# Side-chain preferences at a nanobody interface with a DUF3892 protein

A tryptophan near the amino terminus marks the binding site on the target, an archaeal DUF3892 domain-containing protein. The binder is a nanobody, and each chain is numbered sequentially, without an antibody scheme. All structures and changes in binding described here are computed, not measured.

Target sequence: MAKWADYLISEVKYGKNHLIEEVKFHTDVDGVISEPKMVDRSQIAHNVKNGKTYRIIFHSLKGWKLGNLINVLRVSGDYFIRIDKNKVDRDFLGQIPEF

Starting nanobody: EVQLVESGGGLVQPGGSLRLSCAASGFTSSNFVMGWFRQAPGQEREFVAWIIWDTGSTRYSDSAKGRFTISRDNAKNTVYLQMNSLKPEDTGVYFCAKSDHLARRPDVYDSWGQGTQVTVSS

A model of the two together, with the target as the first chain:
């Protein structure tokens, strides 16, 4: 299993207060990007706390383009999941497709 | 414009080692991979290894695992391929390449160096 990112996120569903409800994620199995699976917000945060990494990917005519690693940021006793380091009360994974 | 220049090739005996370098310039972002490919006469370019520039994470072909190491030096904008335990089947032209996509296929890489010859022979 590659260590550059454990999971790859291609799509996001935002819910209440612009917090992630679910994402579609993939794994890279020997150079082949897996079919998507679903994972919710709390599981993403749990995996990151346990040392797993998530990276955004974009579908293109050439396949999958590399995006940013995500961060889990603490803000006033809560956490937020973002591709930047802005400490604001919203999640944000950039301009990937929403479902 | 991205420019890639390989160096460090040469003639070496079986069991020997070589270190290839790829000097790079012209990057416009940090979300990319750098790869090494090789090509024997009459063959298509074959994936050897890649490194993700921002994290330093690596992946290798089956033939390279355990013998070759890809690395990079951010300060020098240089990618290296340390090749140990070289075999005659490693002979070929080695190319450095860049892509903003996750891929082992040569057609996904948009920037290529000129190549450096590696010959493993007694």
């Amino acid at each position: 299993m590659a260590k550059w990112a454990d999971y790859l996120i291609s799509e996001v569903k935002y819910g209440k207060n612009h917090l992630i409800e679910e994402v579609k994620f993939h794994t890279d199995v020997d150079g082949v990007i897996s079919e998507p699976k679903m994972v919710d917000r709390s599981q993403i945060a749990h995996n990151v706390k346990n040392g797993k990494t998530y990276r955004i990917i974009f579908h293109s005519l050439k396949g999958w383009k590399l995006g940013n690693l995500i961060n889990v940021l603490r803000v006033s006793g809560d956490y937020f999941i973002r591709i930047d380091k802005n400490k604001v009360d919203r999640d944000f994974l950039g301009q990937i497709p929403e479902f | 414009e991205v420019q890639l220049v390989e160096s460090g090739g040469g003639l070496v005996q079986p069991g020997g080692s070589l270190r290839l370098s790829c000097a790079a310039s012209g990057f416009t972002s940090s979300n990319f991979v750098m790869g090494w490919f090789r090509q024997a006469p009459g063959q298509e370019r074959e994936f050897v290894a890649w490194i993700i520039w921002d994290t330093g994470s690596t992946r290798y072909s089956d033939s390279a695992k355990g013998r070759f190491t890809i690395s990079r030096d951010n300060a020098k904008n240089t990618v290296y391929l340390q090749m140990n335990s070289l075999k005659p089947e490693d002979t070929g032209v080695y190319f450095c390449a860049k892509s903003d996509h996750l891929a082992r296929r040569p057609d996904v890489y948009d920037s290529w160096g000129q190549g450096t010859q590696v010959t493993v022979s007694s």

In the starting model this tryptophan, target Trp4, lies against Trp50, Ile52 and Ser57 of the binder's second complementarity-determining region (CDR2) and Leu102 of its CDR3. CDR2 also forms salt bridges to target Arg55 and Asp28, while CDR3 makes backbone hydrogen bonds with the target strand running from Trp64 to Leu66. Each trial modifies the current lead, initially the starting nanobody, and is judged against it.

## The charged contacts and their neighbours in CDR2 and CDR3

Under p.Asp54Gly + p.Arg59Lys, predicted affinity for the target goes down. In the current lead, these CDR2 residues pair with target Arg55 and Asp28, respectively. Glycine removes one charge and lysine shortens the reach of the other, which may disturb both pairs. The variant cannot be placed reliably on the target, however, and the loss cannot be assigned to either substitution.

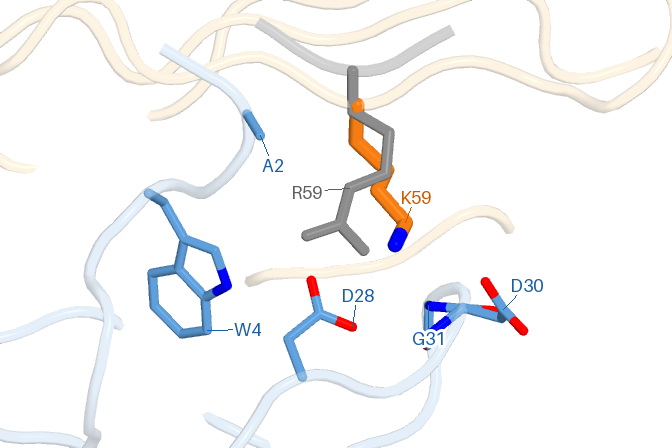
The p.Arg59Lys substitution, with the old side chain in gray, the new one in orange, and target residues including Trp4 and Asp28 in blue. The close-ups each come from a single predicted structure, whose polar contacts are dashed; some don't hold up in repeat predictions, and the text doesn't count them.

With the current lead as the baseline, p.Asp100Trp lowers predicted affinity. The CDR3 aspartate rests against target Lys65, pairs with its charge, and shares a backbone hydrogen bond with target Leu66. No dependable pose emerges for the variant, so it is only an inference that a bulky indole fits poorly this close to the strand.

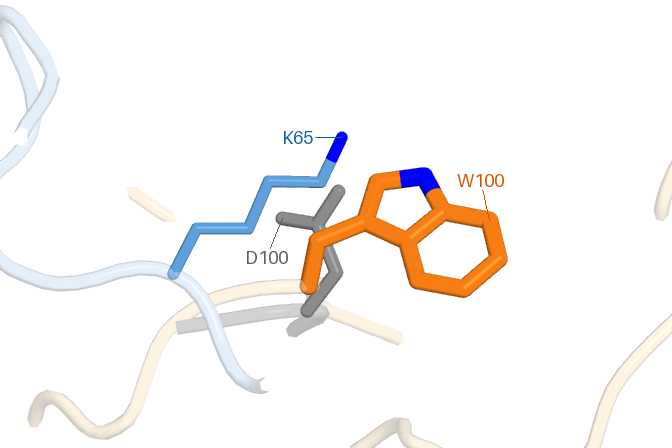
The p.Asp100Trp substitution beside target Lys65.

The modelled complex suggests that p.Ile52Val leaves binding about the same. Valine, one carbon smaller, gives up the packing against target Trp4 and only grazes Arg55, while binder Ser57 gains a hydrogen bond to the backbone of target Lys3. These changes may offset each other, or isoleucine may contribute little. The substitution is not retained.

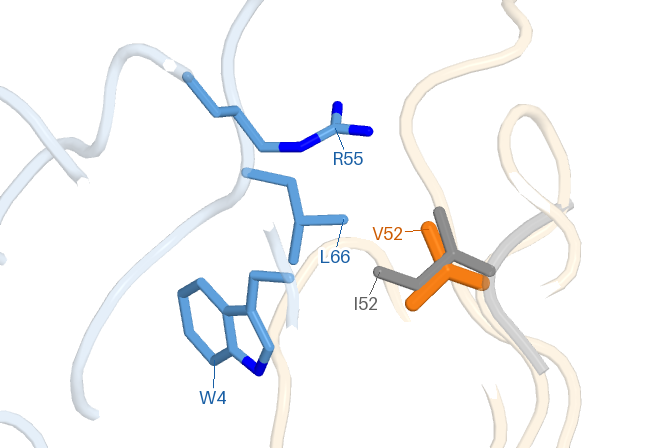
The p.Ile52Val substitution among target Trp4, Arg55 and Leu66.

Relative to the current lead, p.His101Pro weakens the predicted association. This CDR3 histidine hydrogen-bonds to target Ser60 and lies against Lys62, Trp64 and Lys65. The variant's placement is uncertain, but proline could hardly cover the same surface, and it may distort a backbone that bonds to the target on either side of it.

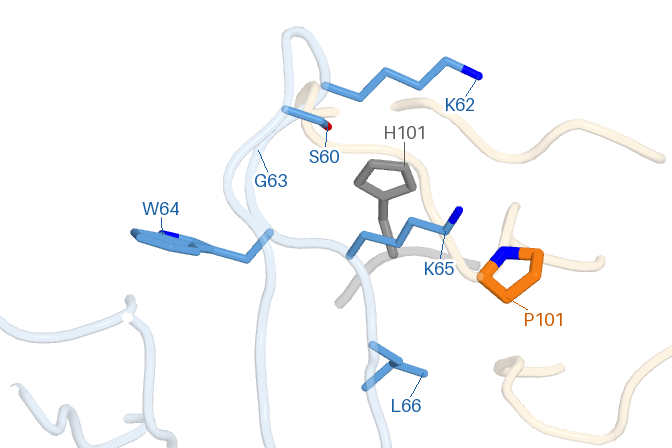
The p.His101Pro variant laid onto the earlier design's pose, with target Ser60 and Lys62 through Leu66.

When p.Arg59Tyr is introduced, predicted affinity rises, and the variant becomes the current lead. The salt bridge from CDR2 to target Asp28 gives way to packing against target Ala2. An exposed ion pair competes with water and often yields little net energy, so an aromatic ring against the target's amino-terminal segment may be worth more.

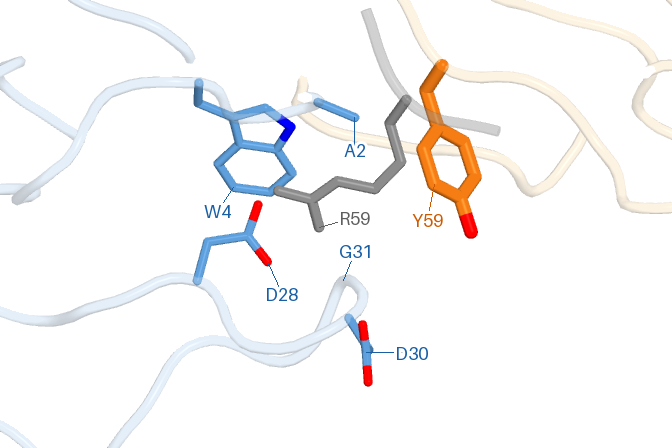
The p.Arg59Tyr substitution near target Ala2, Trp4 and Asp28.

The computed verdict on p.Asp54Arg is much poorer binding. The substitution replaces the acidic partner of target Arg55 with another positive charge, and the model no longer settles on a trustworthy arrangement. Loss of the salt bridge, compounded by repulsion, is the likely cause. Asp54 stays.

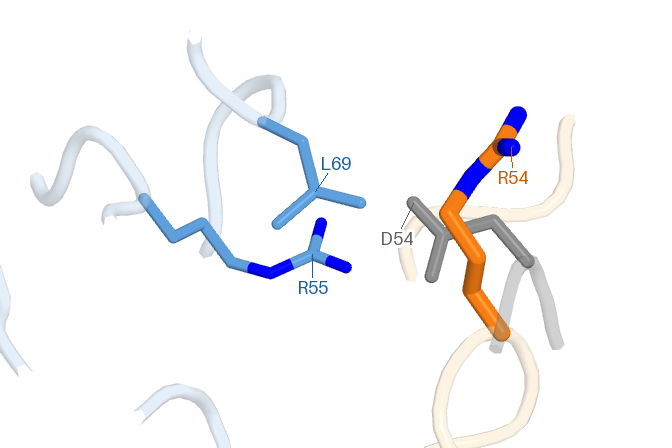
The p.Asp54Arg substitution with target Arg55 and Leu69.

## The surface around target Trp4 and Leu66

Under p.Val33Gln + p.Ile52Leu, predicted affinity goes up, and both substitutions are carried forward. In CDR1, a valine that scarcely reaches target Leu66 becomes a glutamine that hydrogen-bonds to target Trp4. In CDR2, leucine keeps the contact with Trp4 and extends it to Leu66. Binder Arg104 also gains a salt bridge to target Asp28. Any of these may help, and this trial does not separate them.

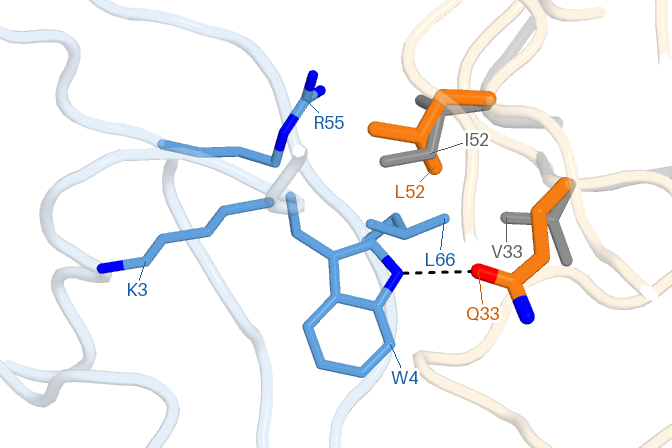
The p.Val33Gln + p.Ile52Leu substitutions with target Lys3, Trp4, Arg55 and Leu66.

Against this new baseline, p.Leu52Val lowers predicted affinity. Valine still meets target Trp4 but falls short of Leu66. Spanning both residues appears to be leucine's advantage, which would also explain why valine can stand in for the original isoleucine: neither packs against Leu66.

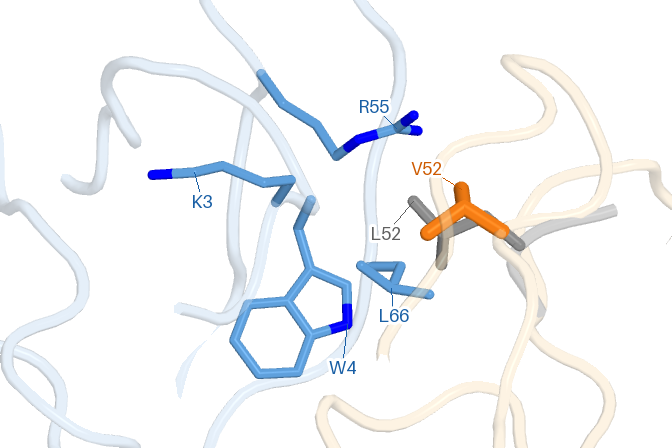
The p.Leu52Val substitution beside target Trp4 and Leu66.

The modelled complex suggests that p.Leu102Met tightens binding, and methionine joins the current lead. At this stage the CDR3 leucine contacts target Trp4, Ile33, Trp64 and Leu66. Methionine preserves these contacts and the backbone hydrogen bond to Trp64, and also reaches target Leu8 and Ile57. Its longer, flexible chain probably fills this hydrophobic patch more completely, outweighing the loss of the bridge between binder Arg104 and target Asp28.

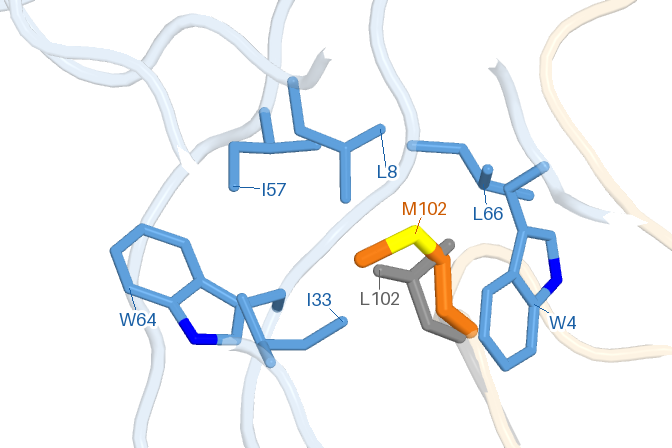
The p.Leu102Met substitution among target Trp4, Leu8, Ile33, Ile57, Trp64 and Leu66.

## CDR3 and the target loop at Ser60

Relative to the current lead, p.His101Trp greatly weakens the predicted association. Tryptophan lies against target Ser60 and the whole stretch from Lys62 to Lys65, but lacks histidine's hydrogen bond to Ser60. The contacts alone do not account for so large a loss; the fused rings may be too bulky to sit there without strain.

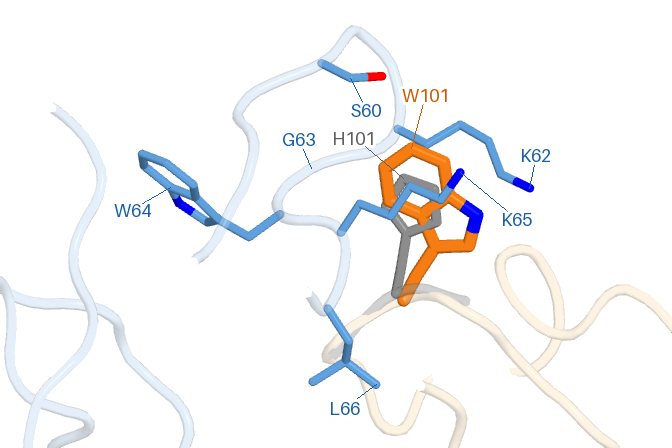
The p.His101Trp substitution with target Ser60 and Lys62 through Leu66.

When p.His101Tyr is introduced instead, predicted affinity holds. Tyrosine also forgoes the hydrogen bond to target Ser60, while covering Lys62, Gly63, Trp64 and Lys65. That bond therefore seems replaceable, and size or shape becomes the likelier explanation for the tryptophan result. The current lead keeps histidine.

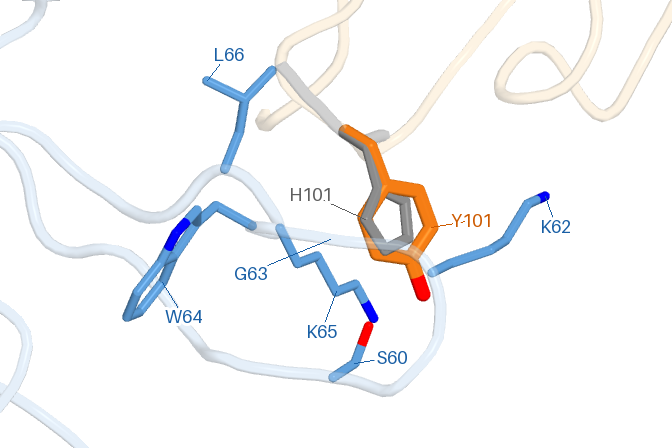
The p.His101Tyr substitution with target Ser60 and Lys62 through Leu66.

For p.Ala103Thr, the computed verdict is improved binding, and the substitution is retained. Alanine and threonine alike only brush target Trp4. Nearby, binder His101 gains contact with target Gly63, and binder Asp100 loses its packing against target Lys65. These shifts do not clearly explain the gain, although a β-branched residue might subtly reshape CDR3.

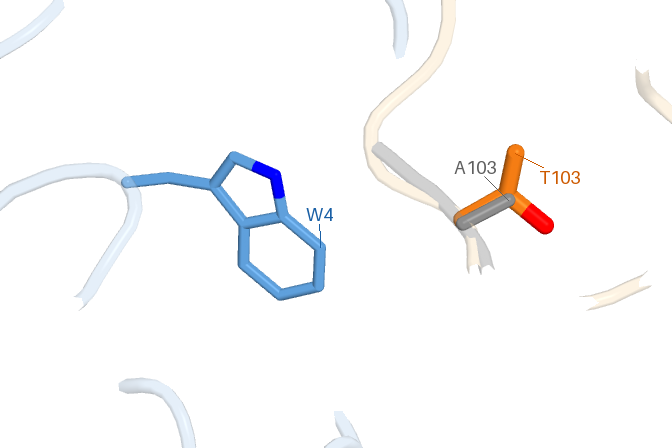
The p.Ala103Thr substitution near target Trp4.

## Polar contacts across the binding loops

Under p.Ser57Asn, predicted affinity holds steady. In the current lead, this CDR2 serine has only marginal contact with target Ala2 and Lys3, whereas asparagine hydrogen-bonds to the Lys3 backbone. The new bond may simply replace one made with water. Serine remains.

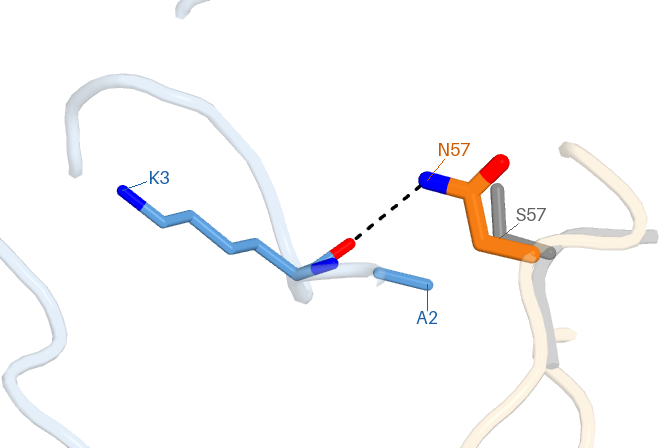
The p.Ser57Asn substitution beside target Ala2 and Lys3.

With the current lead as the baseline, p.Leu52Val + p.Asp54Ser sharply lowers predicted affinity. Valine again loses target Leu66, and serine reduces the salt bridge with target Arg55 to a hydrogen bond. Because the fall exceeds that for p.Leu52Val alone in an earlier lead, a neutral partner for Arg55 seems a poor replacement for a charged one.

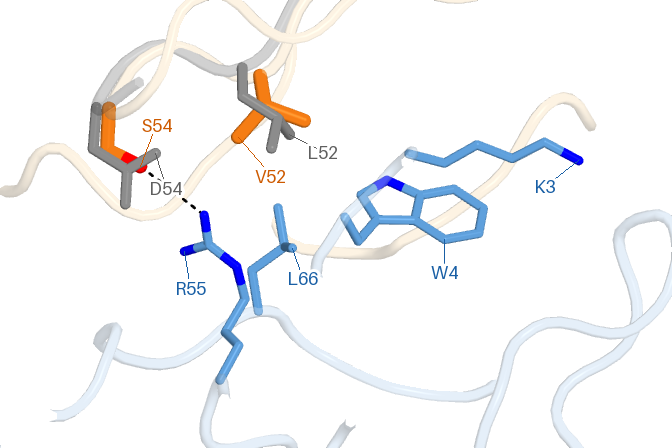
The p.Leu52Val + p.Asp54Ser substitutions with target Trp4, Arg55 and Leu66.

The modelled complex suggests that p.Arg104Lys does not appreciably change binding. The CDR3 arginine hydrogen-bonds to the backbone of target Asp30, while lysine keeps the charge but finds no lasting partner. That hydrogen bond apparently adds little, and the current lead is left as it is.

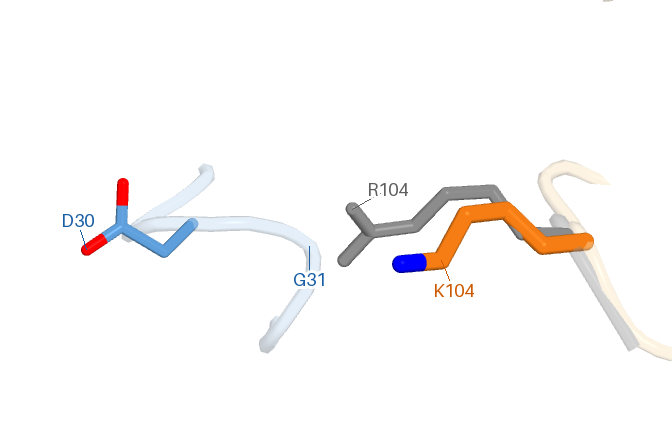
The p.Arg104Lys substitution near target Asp30 and Gly31.

Relative to the current lead, p.Phe32Ile + p.Asp54Ile greatly weakens the predicted association. Binder position 32, in CDR1, only skims target Leu66 with either side chain. At position 54, isoleucine abandons the salt bridge to target Arg55 and makes no stable contact in its place, though binder Asp100 regains packing against target Lys65. The lost bridge is the more plausible cause, but an effect of replacing Phe32 cannot be excluded.

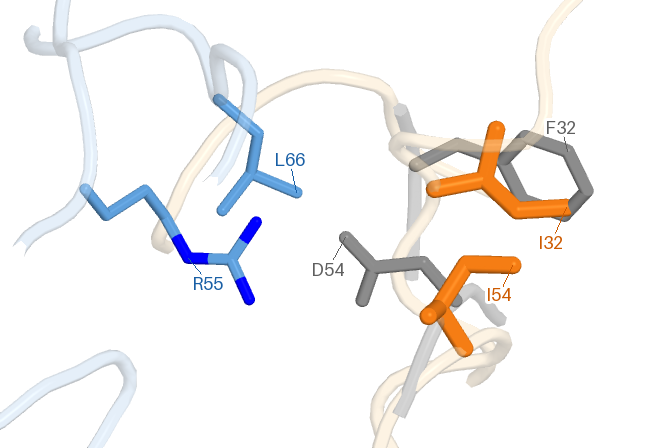
The p.Phe32Ile + p.Asp54Ile substitutions with target Arg55 and Leu66.

When p.Asp100Asn is introduced, predicted affinity holds. The similarly sized amide loses the salt bridge to target Lys65, but the backbone hydrogen bond with target Leu66 persists. Together with the earlier tryptophan substitution at this position, this suggests that fit along the strand matters more here than charge. Aspartate is kept.

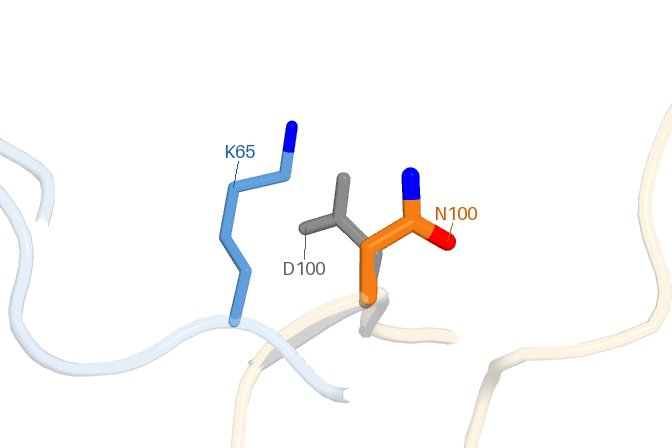
The p.Asp100Asn substitution beside target Lys65.

The computed verdict on p.Gln33Leu + p.Leu52Val is much weaker binding. Binder Gln33 hydrogen-bonds to target Trp4 and rests on Leu66; leucine cannot form that bond and hardly meets Leu66, which valine at position 52 also misses. Binder Met102 loses contact with target Leu8, Ile57 and Trp64, although binder Ser57 gains a bond to the target's Lys3 backbone. The loss exceeds that for p.Leu52Val alone, suggesting that Gln33 and Leu52 together help to seat Met102.

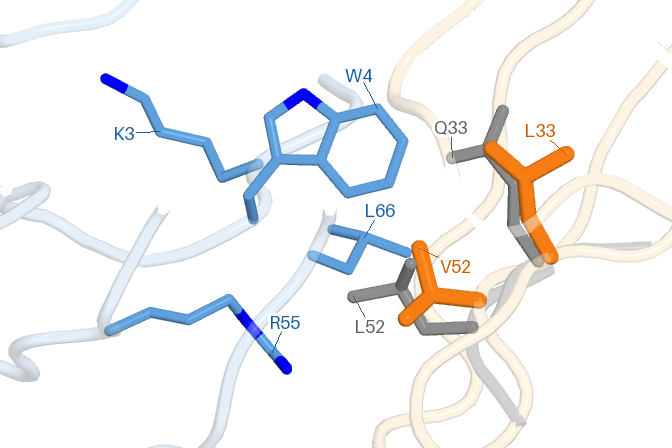
The p.Gln33Leu + p.Leu52Val substitutions with target Lys3, Trp4 and Leu66.

Under p.His101Gln + p.Thr103Trp, predicted affinity goes down steeply. Glutamine removes the ring that bonds to target Ser60 and covers Lys62 through Lys65, while tryptophan adds bulk where threonine lightly touches target Trp4. Either could unsettle CDR3, but without a credible model of the complex or either substitution alone, the cause remains open.

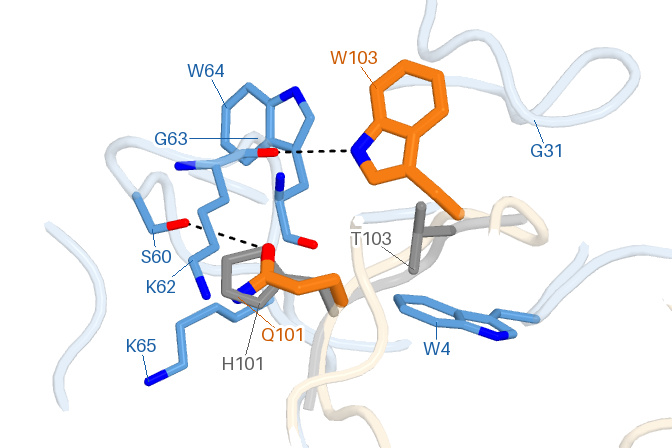
The p.His101Gln + p.Thr103Trp substitutions with target Trp4, Ser60 and Lys62 through Lys65.

## The interface as a whole

The best-ranked design carries p.Val33Gln + p.Ile52Leu + p.Arg59Tyr + p.Leu102Met + p.Ala103Thr. It is predicted to bind far better than the starting nanobody, and its interface is modelled with confidence.

Final nanobody: EVQLVESGGGLVQPGGSLRLSCAASGFTSSNFQMGWFRQAPGQEREFVAWILWDTGSTYYSDSAKGRFTISRDNAKNTVYLQMNSLKPEDTGVYFCAKSDHMTRRPDVYDSWGQGTQVTVSS

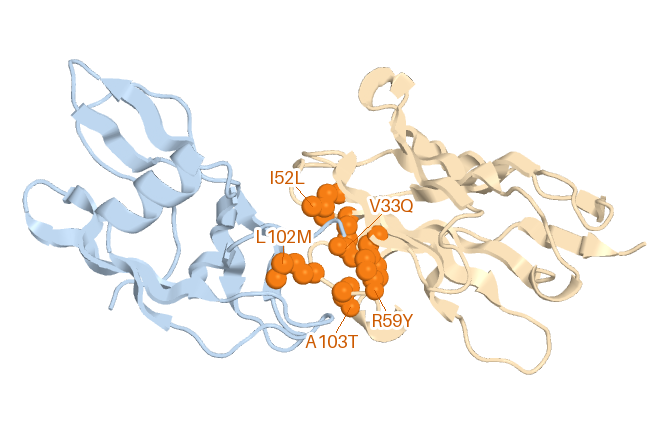
The whole final complex, with the target in pale blue, the binder in pale orange, and side chains that differ from the start as orange spheres.

The predictions favour a binder that engages target Trp4 and Leu66 from all three loops. Glutamine at binder position 33 supplies a hydrogen bond, leucine at 52 spans both target residues, and methionine at 102 reaches beyond them to target Leu8 and Ile57. An acidic residue at binder position 54, opposite target Arg55, is also preferred, since every variant lacking the aspartate ranks lower.

Along the target strand, the models favour a compact aspartate or asparagine at binder position 100 and a single aromatic ring, histidine or tyrosine, at 101. Tyrosine is preferred to arginine at 59, where it lies against target Met1 in the final model, and threonine to alanine at 103, for reasons the contacts leave unclear. Binder positions 57 and 104 tolerate conservative changes. Binder Asn31, Trp50 and Val108 also touch the target but remain untested.

The predictions argue against removing or reversing the charge at binder position 54, shortening Leu52, especially alongside loss of the amide at 33, and placing tryptophan at 100 or 101 or proline at 101. Overall, they favour reach into the hydrophobic patch and a charged partner for target Arg55 over extra bulk along the strand or extra polar bonds at the margins.